Target, an FAD-dependent oxidoreductase from Lactobacillaceae (possibly one domain of it): MIKIGIHYDAHGIQVNDYLQTNIDHIYATGDVVAKSQPKITPVAIFESQYLAHQFTNETSEPINYPAIATTVFTMPRISQVGINIAAAKQDSRYTIENFDYTNDWYRQVGNDNAGSLILAFDEKNHLVGASEYSNDAVNTINGLVDMIELGVDHERVERLIYTFPSNQHSYFRKI

Starting binder, a 65-residue minibinder: DDDDDDDVLLILFASSSDSDAAEYSKDIFANVLGSADKEIYVLVITDDKLSLYKVVDGELVLIAS

This is the structural model for those sequences.
């Protein structure tokens, strides 16, 4: 690829919003692509599915990445989805809610109350981002992927009745 | 067209130890694009090798490694 003149930088192969390189008929997906999105398996699969839809003429639109959940498998886990929480804290268009698990009685009973959840809401009070550190962070954040991508608002949240007691019950009340 | 490979597609994959992404993506391309009028090549880049495949009749055929 280097010898055939494909444009690249320190972060990978440069592509346009259609995953096309500077050379006609050459496309790139996955970890080799210079992109801001995480270089993880589910994103590479999404990019491949997008190319398949483009090549079969099911779409003519540029790629539109959904909210992407990621985790770091430290102890405890650190997981996130949606807008960057640190950036959202600096932007008055967003409302930040913090849920400190230290005093959560259910997590205390299970001896697993280290951690916190941070939520970001837009001006229409839709959940747009989240970050959690805890041993259960992967499960928490996966549930919030659904809230974000399906556009679940406060009215719809009221219809969601989770098992009780549970981690989901305690944090979904914040939404 | 017959005298020109204008429709050749080369798709570059993840260079990581996560072979599941590479294999799943190859399956998508083989299954979806295997009967296309285009010649389709897939170059798979992993941590320690390059593998070039061609899509033939809905399957990936290894050409070079």
């Amino acid at each position: 690829m280097i010898k055939i003149g494909i444009h690249y930088d320190a972060h990978g192969i440069q592509v346009n919003d259609y995953l096309q390189t500077n050379i006609d008929h050459i496309y790139a997906t996955g970890d080799v692509v210079a992109k801001s999105q995480p270089k993880i398996t589910p994103v590479a699969i999404f990019e491949s599915q997008y190319l398949a839809h483009q090549f079969t003429n099911e779409t003519s639109e540029p790629i539109n990445y959904p909210a992407i959940a990621t985790t770091v498998f430290t102890m405890p886990r650190i997981s996130q989805v949606g807008i960057n929480i640190a950036a959202a804290k600096q932007d008055s268009r967003y409302t930040i809610e913090n849920f400190d698990y230290t005093n959560d009685w259910y997590r205390q009973v299970g001896n697993d109350n280290a951690g916190s959840l941070i939520l970001a809401f837009d001006e229409k009070n839709h959940l747009v981002g989240a970050s959690e550190y805890s041993n259960d962070a992967v499960n928490t954040i996966n549930g919030l992927v659904d809230m974000i991508e399906l556009g679940v608002d406060h009215e719809r949240v009221e219809r969601l009745i989770y098992t009780f007691p549970s981690n989901q019950h305690s944090y979904f009340r914040k939404i | 067209d017959d005298d020109d490979d204008d429709d050749v597609l080369l798709i570059l994959f993840a260079s990581s130890s996560d072979s599941d992404a590479a294999e799943y993506s190859k399956d998508i391309f083989a299954n979806v694009l295997g009967s296309a009028d285009k010649e389709i090549y897939v170059l798979v880049i992993t941590d320690d090798k390059l593998s070039l495949y061609k899509v033939v009749d809905g399957e990936l055929v290894l050409i070079a490694s």

The site combines a strand of the target, I26 to T29, with its flanking loops and a helical face running from T41 to T56. The binder's first strand pairs with the target strand through backbone hydrogen bonds from L10 and L12, while its first helix lies against the helical face. Every structure and binding outcome here comes from a prediction model, and none is measured. Swaps always name binder residues, and each design is compared with the current lead, initially the starting binder.

V32L leaves computed binding about level. This position on the binder's first helix rests against target A52, and the longer leucine does the same without finding another partner. The swap is not kept.

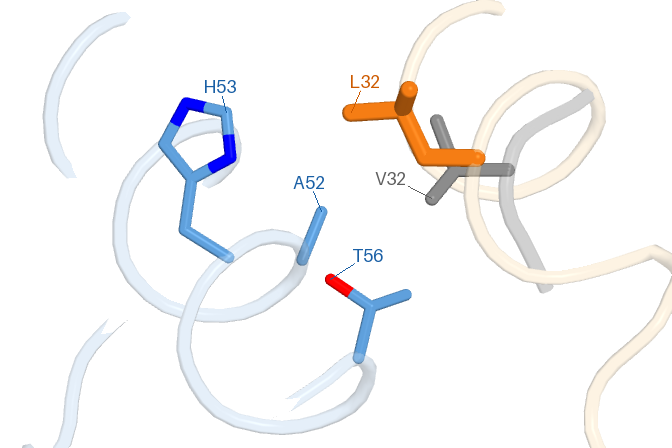
V32L beside target A52, H53 and T56, with the old side chain in gray, the new one in orange and target residues in blue. Dashes in these pictures mark polar contacts in a single prediction; the description keeps to bonds found in a majority of the models.

L9Y is predicted to be tolerated, with no real gain. On the binder's first strand, leucine lies against target H25, Y27 and F55. Tyrosine meets the same residues, so adding a ring to this aromatic cluster appears to offer little, and the lead is unchanged.

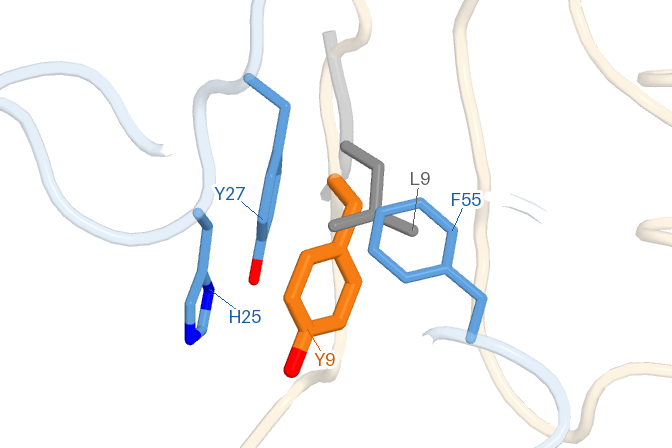
L9Y with target H25, Y27 and F55.

L9R ranks higher and becomes the current lead. Arginine keeps leucine's contacts with target H25, Y27 and F55 and adds a hydrogen bond to H25. Its long stem can lie against rings while its tip donates hydrogen bonds, which may explain the advantage. Elsewhere, binder I11 takes over from F29 against target L51, and binder K38 bonds to the backbone of target F55.

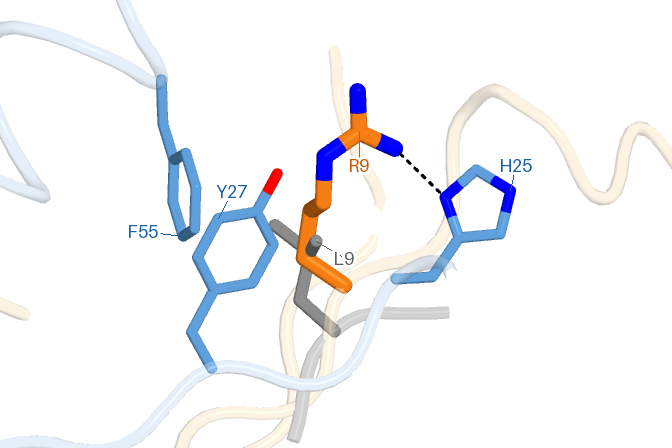
L9R with target H25, Y27 and F55.

L12I ranks about the same as the current lead and is set aside. Isoleucine preserves this strand position's backbone bonds with target Y27 and T29 and its side-chain contacts with I26 and A28. It also reaches target I13, and binder D18 bonds to target T41, but these additions bring no clear predicted benefit.

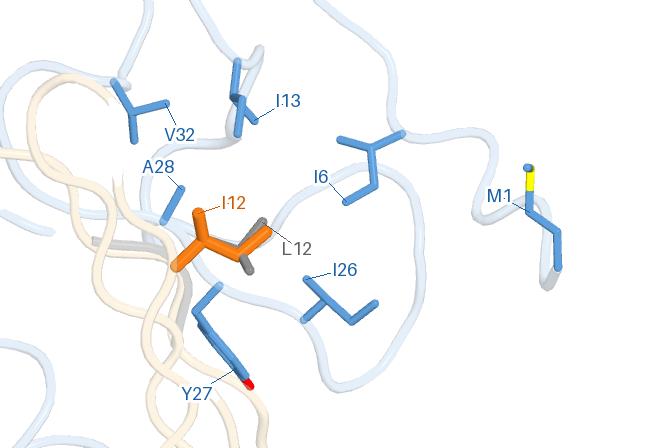
L12I among target residues including I13, I26, Y27 and A28.

With L12I+A14G+S25V, computed binding goes up sharply, and all three swaps pass into the current lead. I12 again reaches target I13. Farther along the strand, A14 leaned on target V32, whereas glycine forms backbone hydrogen bonds with target T29 and D31, extending the pairing. Binder S16 also bonds to D31, though R9 loses its bond to target H25. On the helix, V25 replaces serine's hydrogen bond to target S48 with nonpolar contact. The longer pairing is an attractive explanation, but this design alone cannot divide the credit.

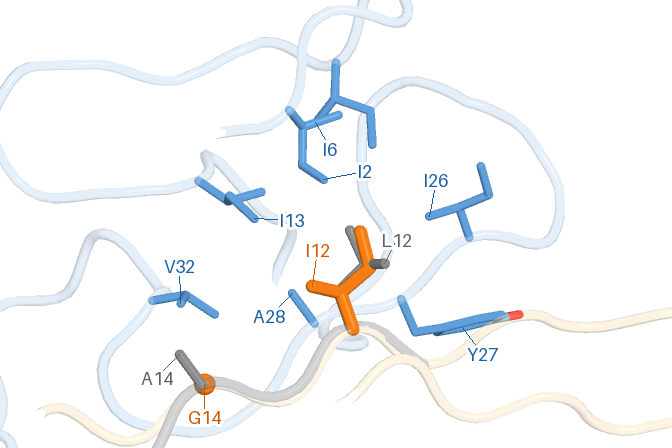
The L12I and A14G swaps, with target residues including I13, I26, A28 and V32.

F13Y+A21E+I40V makes little difference to the prediction and is not adopted. Y13 lies against target G30 as phenylalanine did, and V40, on the second strand, still meets target F55. On the helix, E21 adds a hydrogen bond to target T41, which alanine only touched. Meanwhile binder V25 loses target S48 and binder I28 loses target I45, so gains and losses may cancel.

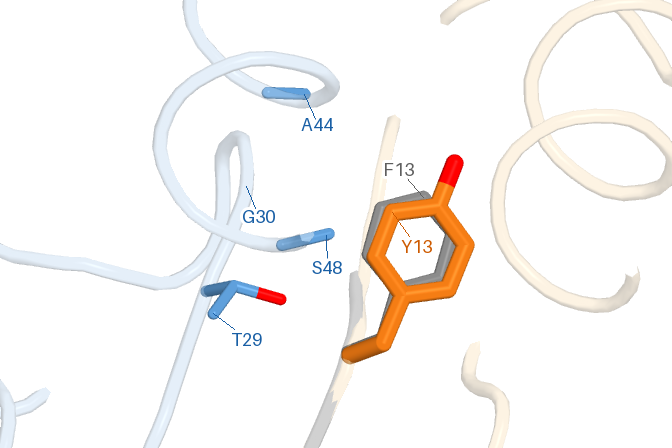
F13Y from F13Y+A21E+I40V, with target T29, G30, A44 and S48.

F13Y+S16K+A21E also comes out level, leaving the lead as it is. Y13 stays against target G30, and E21 again bonds to target T41. In the loop after the first strand, K16 keeps the backbone bond to target D31 but trades serine's side-chain bond for simple contact, with no salt bridge evident despite the opposite charges. Binder L43 gains target M1, while binder I28 loses target I45 and S48.

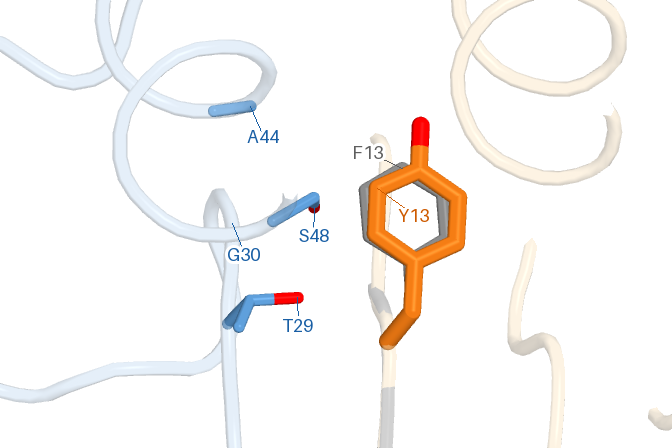
F13Y from F13Y+S16K+A21E, with target T29, G30, A44 and S48.

G14A is predicted to be severely damaging and is dropped. Alanine returns to its contact with target V32, and the backbone bonds to target T29 and D31 disappear. A new backbone bond from binder V8 to target H25 does not compensate. Because I12 and V25 remain, this reversal isolates glycine as essential to the earlier gain. Even a methyl group seems to hold the strand too far away to finish pairing.

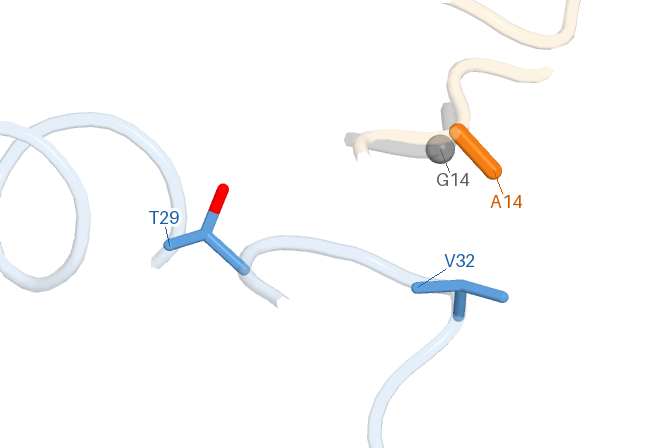
G14A with target T29 and V32.

R9K+I12E+Y24F comes out far behind in the prediction and is discarded. The model cannot place this binder reliably, so there are no new contacts to interpret. In the current lead, R9 touches target F55, Y24 touches target I45, and I12 sits among target I13, I26 and A28. Putting a charged glutamate into that nonpolar patch is the likeliest cause, although the other two swaps may contribute.

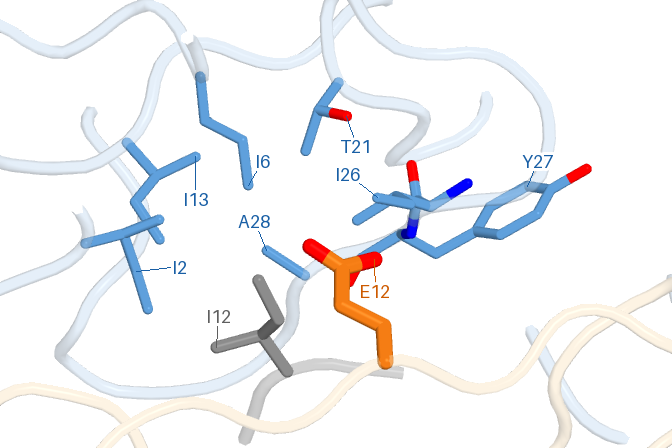
I12E laid onto the current lead's pose, with target residues including I13, I26 and A28.

V32L, made this time on the current lead, is superior by the score and is carried forward. Leucine rests against target A52 just as valine did, and the only added contact is a hydrogen bond from binder S19 to target T41. The local contacts do not explain the gain. Since the same swap was neutral in the starting binder, its value appears to depend on the rest of the design.

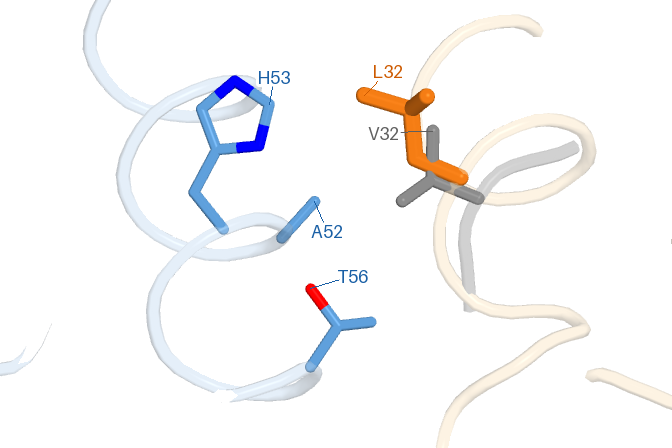
V32L in the later background, with target A52, H53 and T56.

I12Y ranks lower and is not kept. The backbone bonds with target Y27 and T29 survive, as do contacts with I13, I26 and A28, while the side chain exchanges target M1 for I6. Binder V25 gains target I45, and the bond from binder S19 to target T41 is lost. A bulky ring with a polar hydroxyl probably suits this patch less well than leucine or isoleucine.

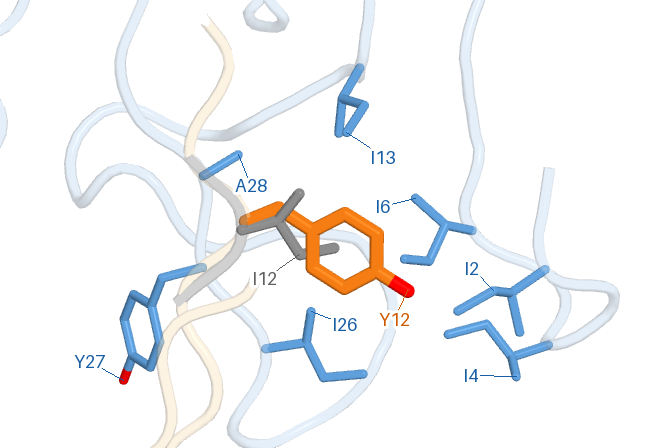
I12Y among target residues including I6, I13, I26 and A28.

G14W sends computed binding steeply down, so glycine stays. Tryptophan presses against target D31 and V32 and keeps the backbone bond with D31, but the one with T29 is gone, along with the S19 bond. As with alanine, the likely problem is a side chain where the two backbones need to approach closely.

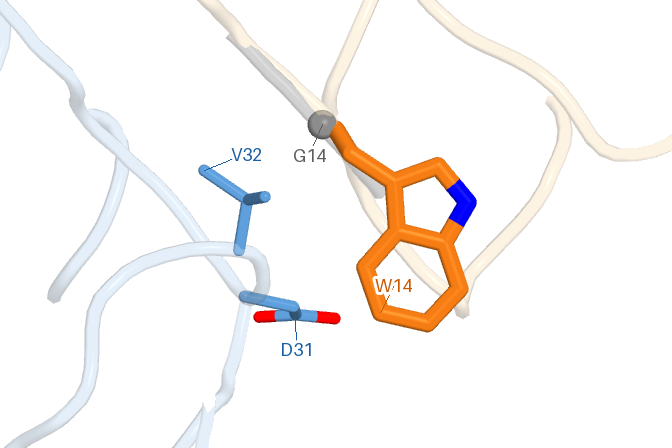
G14W with target D31 and V32.

I40T is inferior by the score and is left out. Isoleucine on the second strand touches target F55, whereas the smaller, more polar threonine makes no lasting contact with the target. Binder K38 also loses its bond to the F55 backbone, and the S19 bond goes. Valine held the F55 contact in an earlier combination, suggesting that nonpolar character matters here more than exact size.

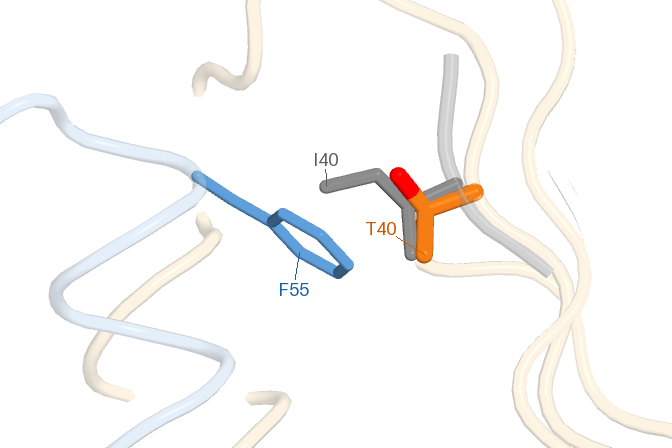
I40T with target F55.

L10I has no appreciable effect on computed binding, and leucine is retained. Both residues form backbone bonds with target H25 and Y27 and lie against I26. With much of the interaction running through the main chain, either branched nonpolar side chain seems to serve.

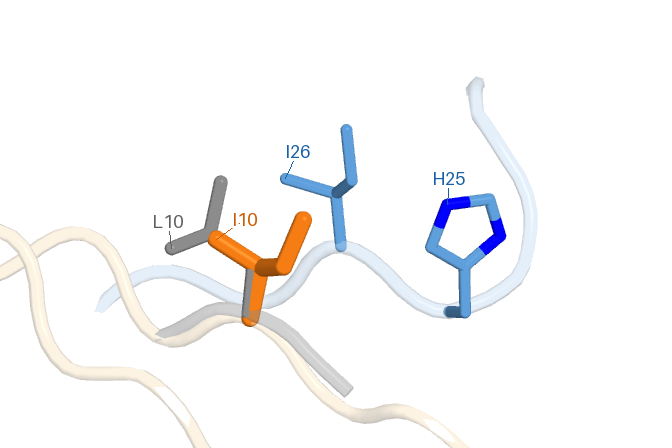
L10I with target H25 and I26.

F13M comes out behind in the prediction and is not adopted. Phenylalanine lies against target G30, while methionine only grazes target T29, V32 and A44. A flat ring can plausibly cover the backbone exposed at a glycine better than a flexible chain can, which fits tyrosine keeping that contact in earlier designs.

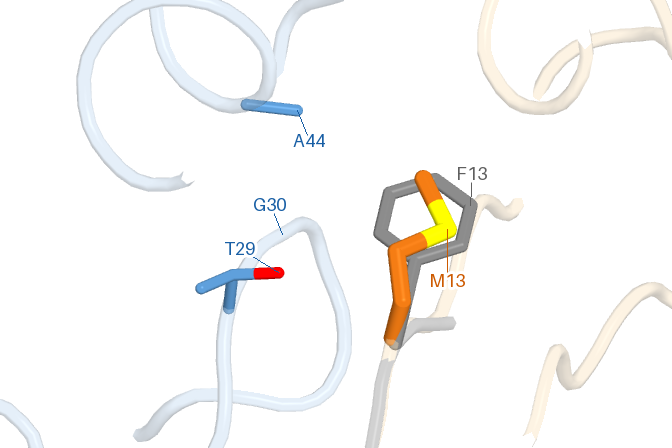
F13M with target T29, G30 and A44.

V8L ranks level with the current lead, which stays in place. At the start of the first strand, either residue bonds to target H25 through its backbone, so the side chain probably matters little. Binder R9 regains its bond to H25, and S19 loses its bond to target T41. That loss in a neutral design cautions against blaming the S19 bond for the earlier declines.

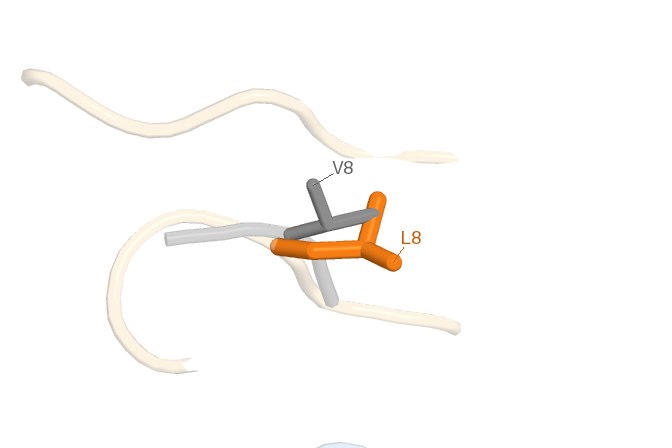
V8L, with no target residue close enough to be drawn.

I28Q is predicted to be damaging and is dropped. Isoleucine on the binder's helix sits against target I45, S48 and Q49, but glutamine merely brushes I45 and Q49. Binder V25 loses target S48, and the S19 and K38 bonds disappear, although binder A36 picks up target F55. Replacing a nonpolar side chain with a polar one seems to loosen the fit between the helices.

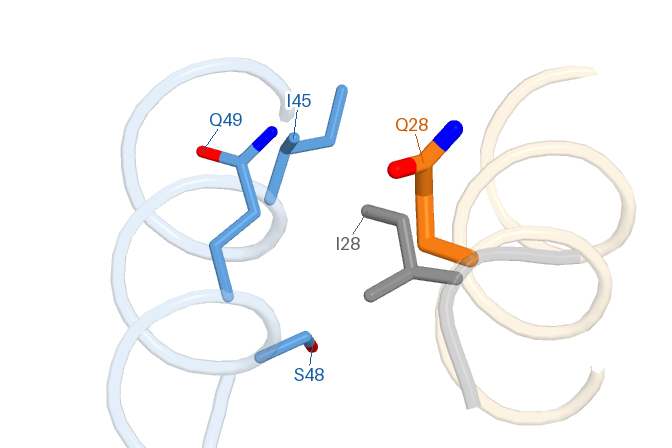
I28Q with target I45, S48 and Q49.

The best design overall carries L9R+L12I+A14G+S25V+V32L. It ranks far above the starting binder, and the model is confident of its interface.

Final binder: DDDDDDDVRLIIFGSSSDSDAAEYVKDIFANLLGSADKEIYVLVITDDKLSLYKVVDGELVLIAS

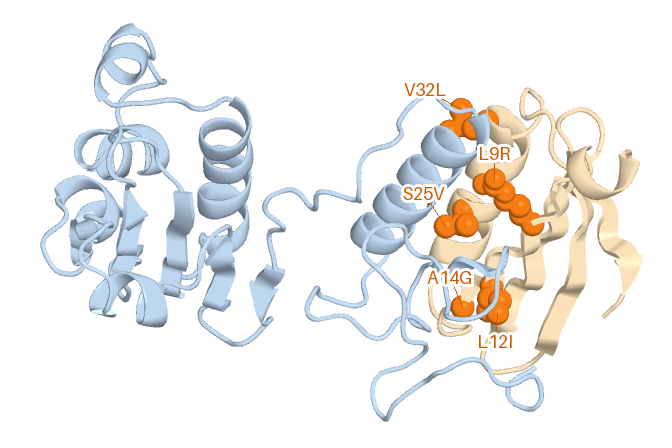
The final complex, with the target in pale blue, the binder in pale orange and side chains that differ from the start as orange spheres.

Against this target, the predictions favor a binder strand whose backbone pairs from target H25 through D31, using binder positions 10, 12 and 14. The clearest preference is for glycine at 14, where both a small and a large side chain cost pairing and much of the predicted binding. Positions 10 and 12 accept leucine or isoleucine, and 13 does best with an aromatic ring over target G30. Arginine is favored at 9, where it finally lies against target Y27 and F55 and hydrogen bonds to Y27.

Along the target's helical face, the predictions favor nonpolar side chains: isoleucine at binder position 28 against target I45, S48 and Q49, leucine at 32 against A52 in the final background, and isoleucine or perhaps valine at 40 against F55. Binder I11 and L33 also surround F55 and V25 meets target A44 and S48, though none of these is tested alone. The swaps to avoid are a side chain at 14, tyrosine or probably a charge at 12, methionine at 13, and polar replacements at 28 or 40.